User: The target is the copper chaperone PCu(A)C from a Gammaproteobacteria bacterium.

Target sequence: MKFKTGRAHFSVSIISLILINACSETQNYMPFEVEAAYATKPLIGINSVAAYMVLKNQTNQTLTIDEISCDNFLADFHESKIDNHSMMVMKKLDKVVIKPNSEVNFQPSGKHIMIMSENFPNNLEVINCQLSVGKEKKYPLVFIIK

Starting minibinder: DDDEEKKKRKIFIAIIIKLLSIVYKLLISGKDDDEEIEEEFFEIMDQIMFAYENPEENPEFFELFPEFLKILEKLVRQ

Backbone model:
């Protein structure tokens, strides 16, 4: 009687430990943390929206973000600057580099993502994208429409 | 096409009203420094400047933008 009870409790404990380990293995998918990712609501007659976020490099290595691709849309990195004459200028960025243990802020009038479409759905709530790091790995990214 | 022209004018007016509303909010908050209003202004400017620099992707905006500039010039020169 006591011998059977001890075996049953031991077996249940082993199964629980295996499940806990399996869940912990699904953490730490990305070398960076994404914070406050959102996109603007489309303006009538304009075939683009701007997207913003904070990318935090939590590694001891430089991260190079080579490309952004978004489902059903074209997307590129851009940077706006206000020059010495208070004129806004914008240029395309081929890549974004994040130094070790630092962050890059994508913010209005600064670095941002331009997401383009001839037709934005009226009820668009999210835009699903991927970031390419080092030309090899792709990581999911979601912008929430403001 | 009359309906298409009405759409273009409605789009143009909506963009102007949006920009003027943002500029007005910035002028009022300039004494209080409202970061949310300033952020909204530059969010809109990012979209507009992209459309201006990429006319092939934004053909309807590029047709309306010269009239917008004329309106702005009148407002600034008063």

Model: All structures and outcomes here are a model's predictions, unverified by measurement.

User: What happens to the binder with tyrosine in place of Glu43, phenylalanine in place of Met45 and tyrosine in place of Phe50?

Model: The variant is predicted to bind worse. In the starting design, these residues of the binder's second helix all touch the target: Glu43 hydrogen-bonds to Tyr38 and forms a salt bridge with Lys146, Met45 meets Met88, and Phe50 lies against Met90, Met114 and Met116. Losing the charge pair or crowding those methionines could be responsible, but the variant has no reliable placement to inspect.

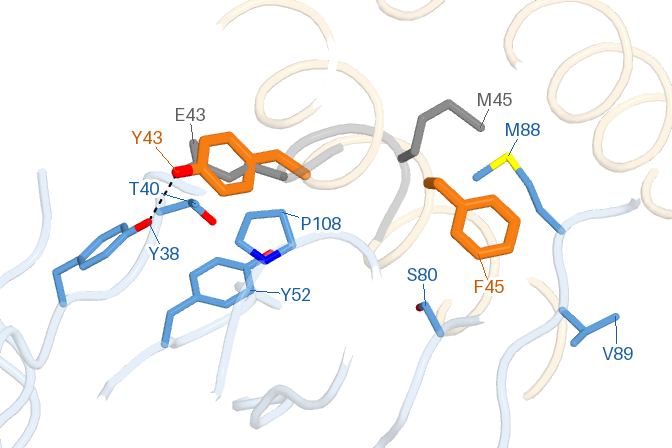
Tyr43 and Phe45 near target Tyr38, Tyr52 and Met88, with old side chains gray, new ones orange and target residues blue. These views use one predicted model apiece and draw its polar contacts as dashes; the description keeps to bonds found in a majority of the models.

User: And lysine in place of Ile44, with serine in place of Asp46?

Model: This is expected to hurt, and the binding mode becomes uncertain. Ile44 only grazes target Leu43, but Asp46 hydrogen-bonds to target Tyr52, Ser80 and the Ser109 backbone. Serine is probably too short to span those partners.

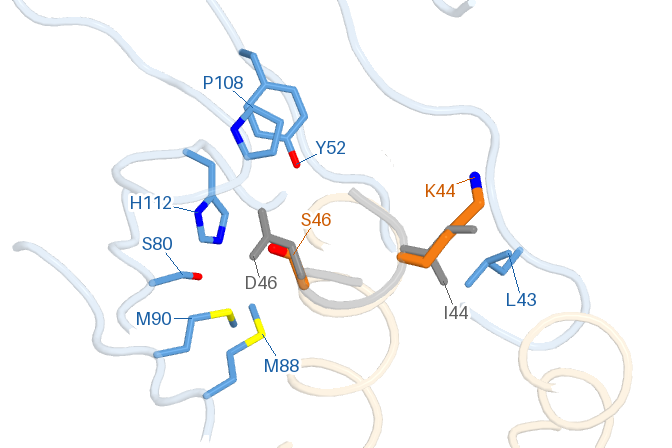
Ser46 and Lys44 with target Leu43, Tyr52, Ser80 and His112.

User: How about arginine in place of Glu39, leucine in place of Glu43 and arginine in place of Asn58?

Model: They are predicted to impair binding, leaving no dependable pose. Both glutamates originally hydrogen-bond to target Tyr38, and the loop residue Asn58 to the target's Asn47 backbone. Leucine cannot make Glu43's polar bonds, though any of the replacements could contribute.

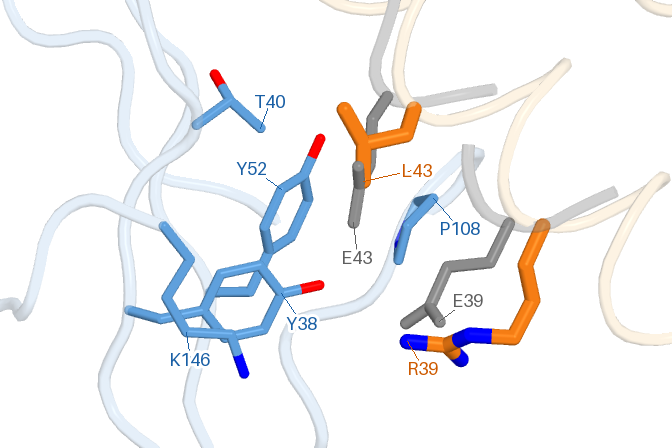
Leu43 and Arg39 with target Tyr38, Tyr52 and Lys146.

User: What about leucine in place of Glu43 alongside glutamine in place of Asp46?

Model: The pair is predicted to be deleterious, again without a clear pose. It removes two carboxylates that accept the target's hydrogen bonds. Glutamine remains polar, but its extra length and lack of charge may not suit the site by target Tyr52 and Ser80.

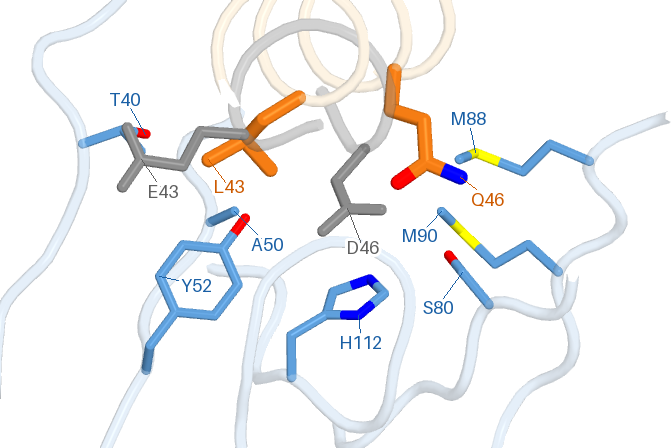
Gln46 and Leu43, laid onto the earlier pose, with target Thr40, Tyr52 and Ser80.

User: Suppose we put lysine in place of Ile11, tryptophan in place of Phe42 and leucine in place of Met49?

Model: This is predicted to improve binding, and it becomes the parent sequence. Trp42 keeps phenylalanine's contacts with target Ile82, Met88, Pro108 and Ser109 and adds Ser80. Leu49 extends from target Met88 to Val89 and Met90. Broader nonpolar coverage plausibly outweighs two losses: position 11, in the first helix, leaves target Ile44 and Gly45, and Asp46 drops its backbone hydrogen bond. No single replacement can be credited.

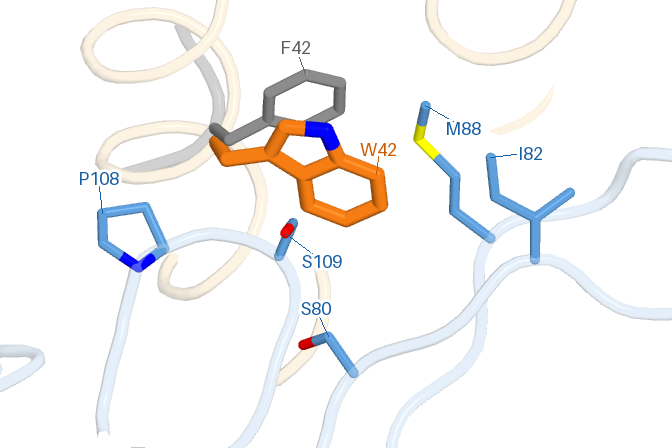
Trp42 with target Ser80, Ile82, Met88, Pro108 and Ser109.

User: Next, alanine in place of both Lys18 and Glu43?

Model: That is expected to hurt, with no trustworthy pose remaining. In the parent sequence, Lys18 rests against target Met87, while Glu43 combines its polar bonds with packing against target Thr40, Tyr52 and Pro108. Alanine probably reaches little of this.

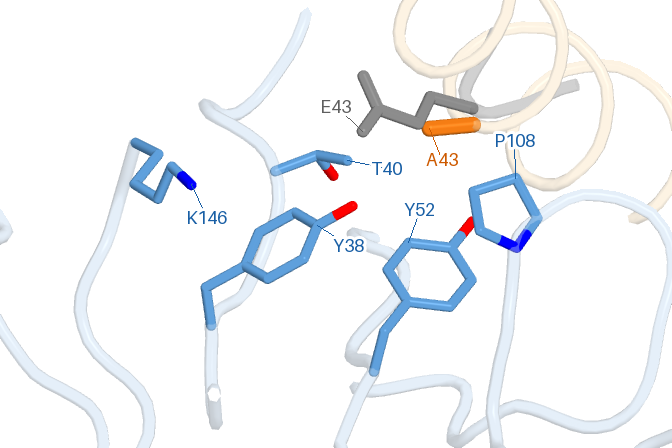
Ala43 with target Tyr38, Thr40, Tyr52, Pro108 and Lys146.

User: And histidine in place of Lys25, methionine in place of Asp46 and valine in place of Glu67?

Model: Binding is predicted to be much worse, and the placement is unresolved. Lys25 brushes target Ser86, and Glu67, in the third helix, contacts target Leu43. I suspect position 46 most, since methionine is a poor partner for the hydroxyls of target Tyr52 and Ser80.

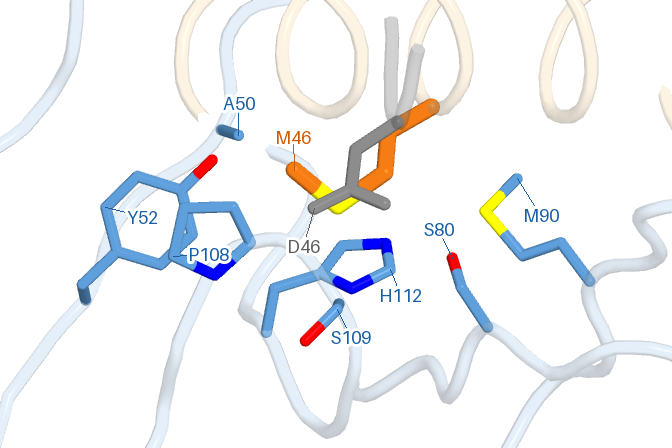
Met46 with target Tyr52, Ser80, Ser109 and His112.

User: What does the round with lysine in place of Ala14 and arginine in place of Glu39 do?

Model: It is predicted to be beneficial, and both replacements join the parent sequence. The contacts do not explain why: position 14 has no lasting target contact either way, and Arg39 touches target Pro108 just as glutamate does. Arg39's presence in an earlier unfavorable combination evidently does not rule it out.

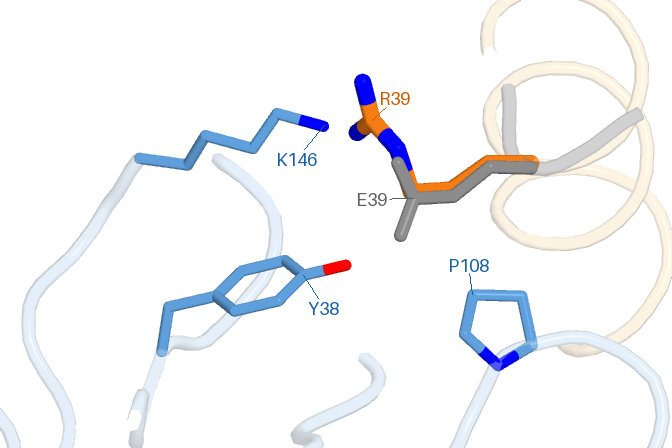
Arg39 with target Tyr38, Pro108 and Lys146.

User: How about isoleucine in place of Leu20, alanine in place of Leu49 and phenylalanine in place of Leu64?

Model: These are predicted to impair binding greatly. Ala49 retains target Met88 but loses Val89 and Met90. Position 64 leaves target Ile46, position 20 loses a faint touch on target Met88, and the binder shifts. Thinner hydrophobic packing is a likely cause.

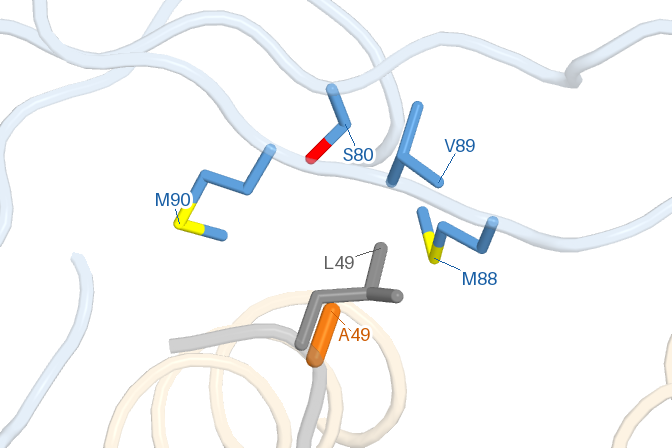
Ala49 with target Met88, Val89 and Met90.

User: What about aspartate in place of Tyr24, on its own?

Model: It is expected to help, so Asp24 enters the parent sequence. This first-helix position gives up its contacts with target Ile82 and Met88. Meanwhile, binder Gln47 gains packing against target Thr40 and Ile46, and binder Ile44 against target Leu43. Removing the ring may let the second helix sit better, though that is an inference.

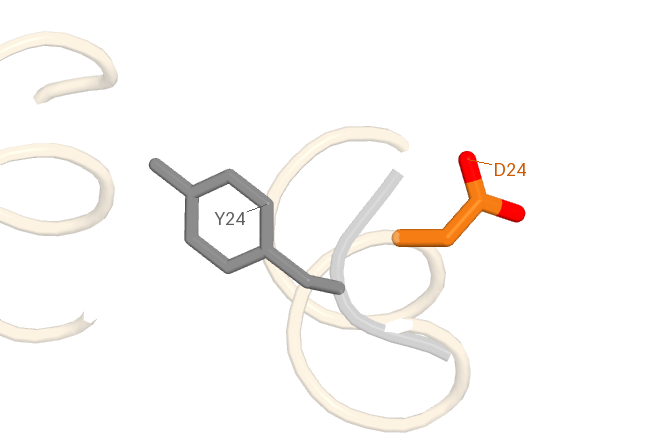
Position 24, changed to aspartate, with the old binder laid onto the new pose and no target residue close enough to draw.

User: And arginine in place of Lys10, with glutamate in place of Pro55?

Model: The variant is predicted to bind far worse. Neither position steadily touches the target, before or after, yet the binder moves and its Glu57 and Asn58 lose their hydrogen bonds to target Asn47. Proline restricts the backbone, so Pro55 may hold that loop in shape.

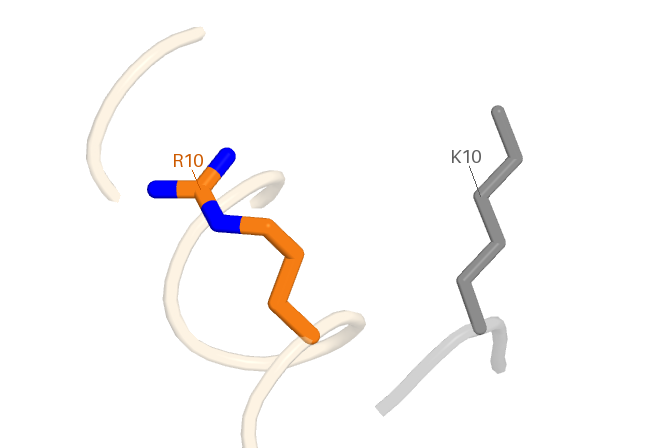
Position 10, changed to arginine, with the old binder laid onto the new pose and no target residue within drawing range.

User: What of leucine in place of Ile13, phenylalanine in place of Glu53 and glutamate in place of Pro55?

Model: They are expected to hurt considerably. Glu53's hydrogen bond to the target's Met90 backbone gives way to a ring against target Val89, and the pose shifts. Positions 13 and 55 stay clear of the target. Both the lost bond and the lost proline are plausible causes.

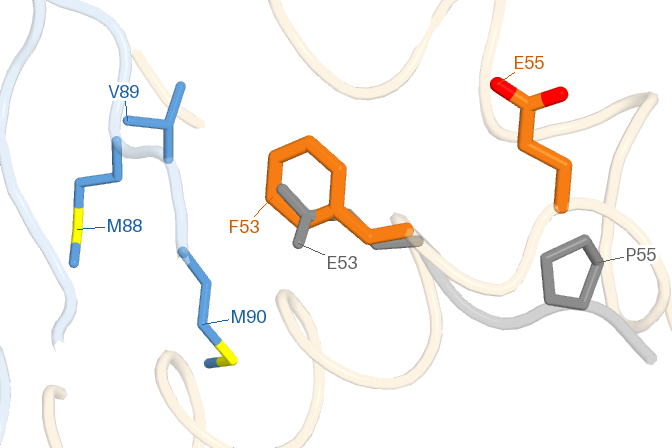
Phe53 and Glu55 with target Met88, Val89 and Met90.

User: Then arginine in place of Glu60, serine in place of Phe61 and alanine in place of Phe68?

Model: This round is predicted to be strongly deleterious. In the parent sequence, Phe61 covers target Ile46 and makes a backbone hydrogen bond with Gly45, Phe68 covers target Leu43 and Ile44, and Glu60 skims target Gly45. None of the replacements keeps contact, suggesting that this greasy target loop needs large nonpolar partners.

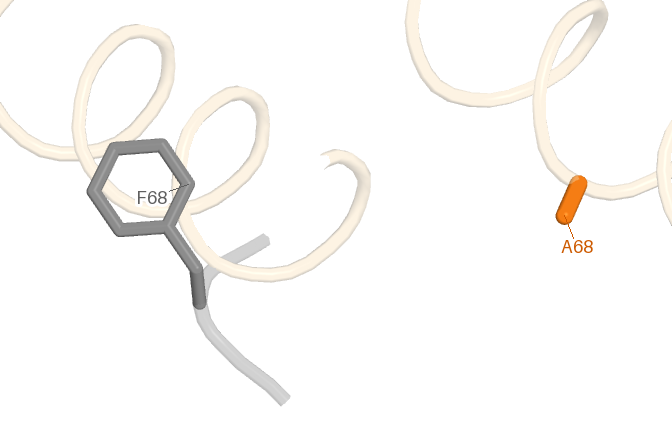
Position 68, changed to alanine, with the old binder laid onto the new pose and no target residue near enough to show.

User: And isoleucine in place of Arg9, with aspartate in place of Asn58?

Model: Much weaker binding is predicted. Arg9's slight contact with target Met87 disappears, as does Asn58's hydrogen bond to the target's Asn47 backbone. Asparagine can donate a hydrogen bond and aspartate ordinarily cannot, which may explain why the binder shifts and neighboring Glu57 also lets go.

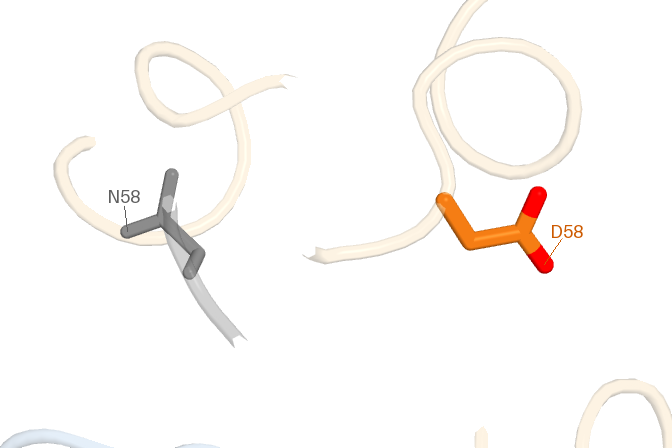
Position 58, changed to aspartate, with the old binder laid onto the new pose and no target residue close enough to appear.

User: What about leucine in place of Trp42 and phenylalanine in place of both Glu53 and Asn54?

Model: These are predicted to impair binding severely. Leu42 loses target Met88 and only grazes Pro108 and Ser109. The new rings find contacts, Phe53 along target Met88 to Met90 and Phe54 on target His78 and Met90, but apparently cannot make up for the lost tryptophan packing and Glu53 hydrogen bond.

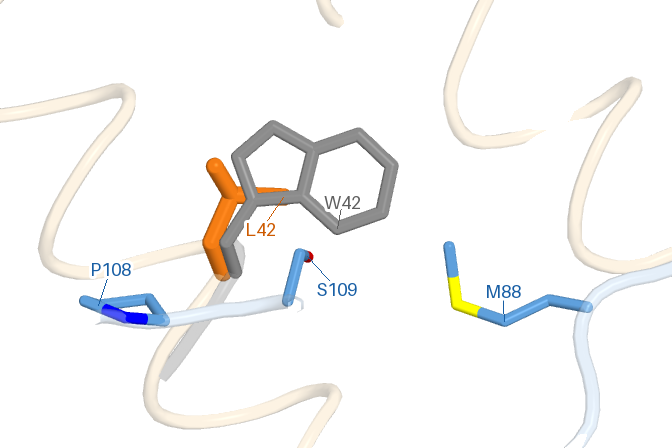
Leu42 with target Met88, Pro108 and Ser109.

User: And just lysine in place of Pro59?

Model: That alone is expected to hurt a great deal. Pro59 only brushes target Asn47, and lysine makes no steady contact. The pose shifts, separating binder Glu53 from target Met90 and binder Leu64 from target Gly45. Proline's value probably lies in shaping the loop before the third helix.

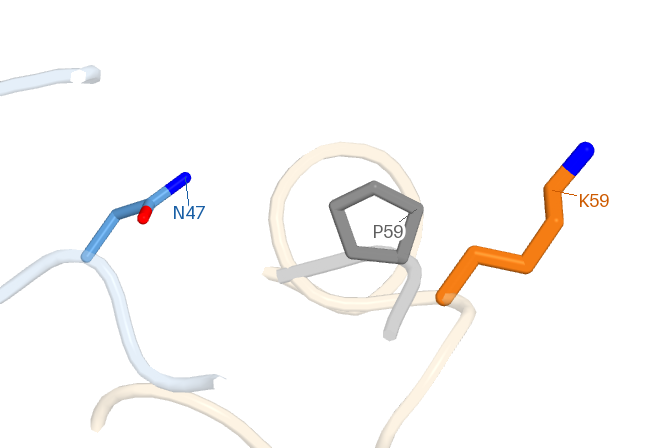
Lys59 with target Asn47.

User: What if phenylalanine goes in place of Glu53 and Asn54 while Trp42 stays?

Model: The design is still predicted to bind far worse, so these replacements suffice without leucine at 42. Both rings meet target Met90 and nearby residues, but Glu53's hydrogen bond is gone and binder Leu49 loses target Val89. Added bulk here may displace better contacts.

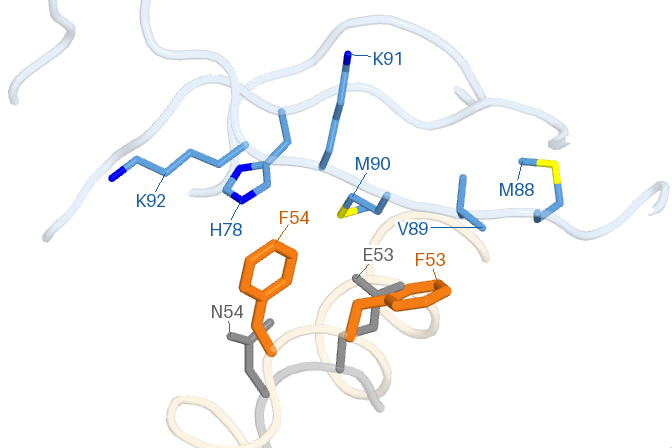
Phe53 and Phe54 with target His78, Met88, Val89, Met90 and Lys91.

User: How about asparagine in place of Ala51, with phenylalanine in place of Glu53?

Model: The combination is predicted to be highly deleterious. Position 51 trades target Ile46 for contact with Asn47 and a hydrogen bond to Ser48, while Phe53 trades the target's Met90 backbone for Met88. The binder shifts, and its Gln47 loses packing on target Thr40 and Ile46, so the new bond seems poor compensation.

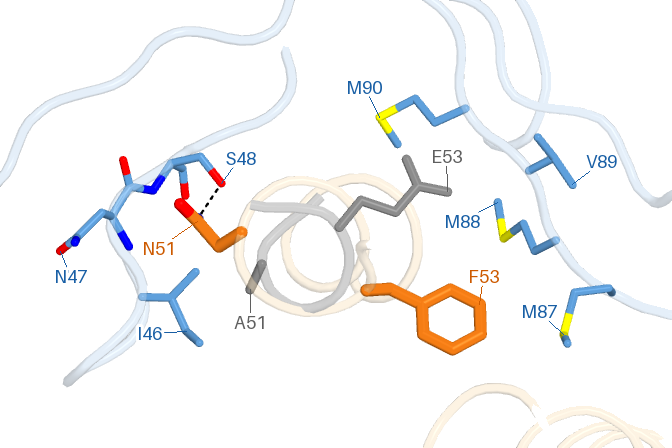
Asn51 and Phe53 with target Ile46, Asn47, Ser48, Met88 and Met90.

User: And glutamine in place of Trp42, with aspartate in place of Phe68?

Model: They are expected to hurt badly. Gln42 keeps target Pro108 and Ser109 but loses Met88, Asp68 leaves target Leu43 and Ile44, and the pose shifts. Polar side chains probably serve these hydrophobic patches poorly.

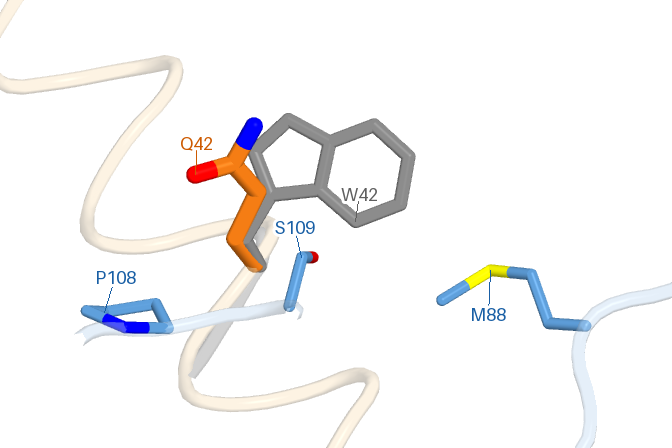
Gln42 with target Met88, Pro108 and Ser109.

User: Which design comes out best, and what does this target want from a binder?

Model: The best carries Lys11, Lys14, Asp24, Arg39, Trp42 and Leu49. It is predicted to bind far better than the start, with a confidently modelled interface.

Final sequence: DDDEEKKKRKKFIKIIIKLLSIVDKLLISGKDDDEEIEREFWEIMDQILFAYENPEENPEFFELFPEFLKILEKLVRQ

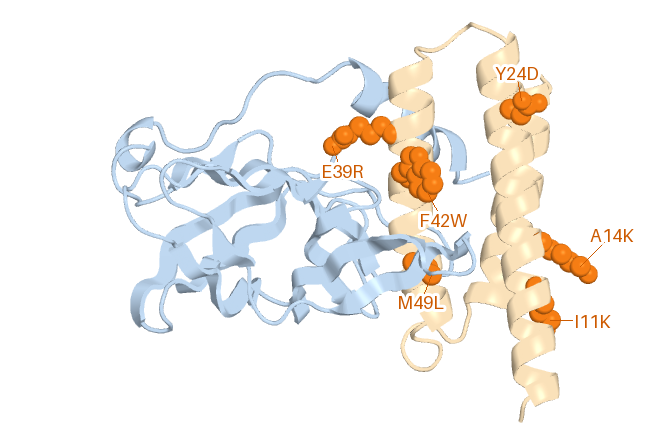
The whole final complex, with the target pale blue, the binder pale orange and side chains that differ from the start as orange spheres.

The predictions favor a second helix that mixes well-placed polar groups with hydrophobic packing. Glu43 pairs with target Tyr38 and Lys146, Asp46 with Tyr52 and Ser80, Gln47 with Thr40, and Glu53 with the Met90 backbone. Among them, a large aromatic at 42, leucine at 49 and phenylalanine at 50 cover the target's methionine-rich surface, with a small alanine at 51 against target Ile46.

Beyond that helix, they favor Asn58 bonding to target Asn47, prolines at 55 and 59, and nonpolar Phe61, Leu64, Phe65 and Phe68 over the target loop from Leu43 to Ile46. The first helix needs little direct contact, and aspartate is preferred to tyrosine at 24.

They disfavor removing the carboxylates at 43 and 46, shrinking the hydrophobic anchors or making them polar, replacing the loop prolines, and adding rings at 53 and 54. Only positions 24 and 59 are changed alone, so the other preferences rest on combined replacements and modelled contacts.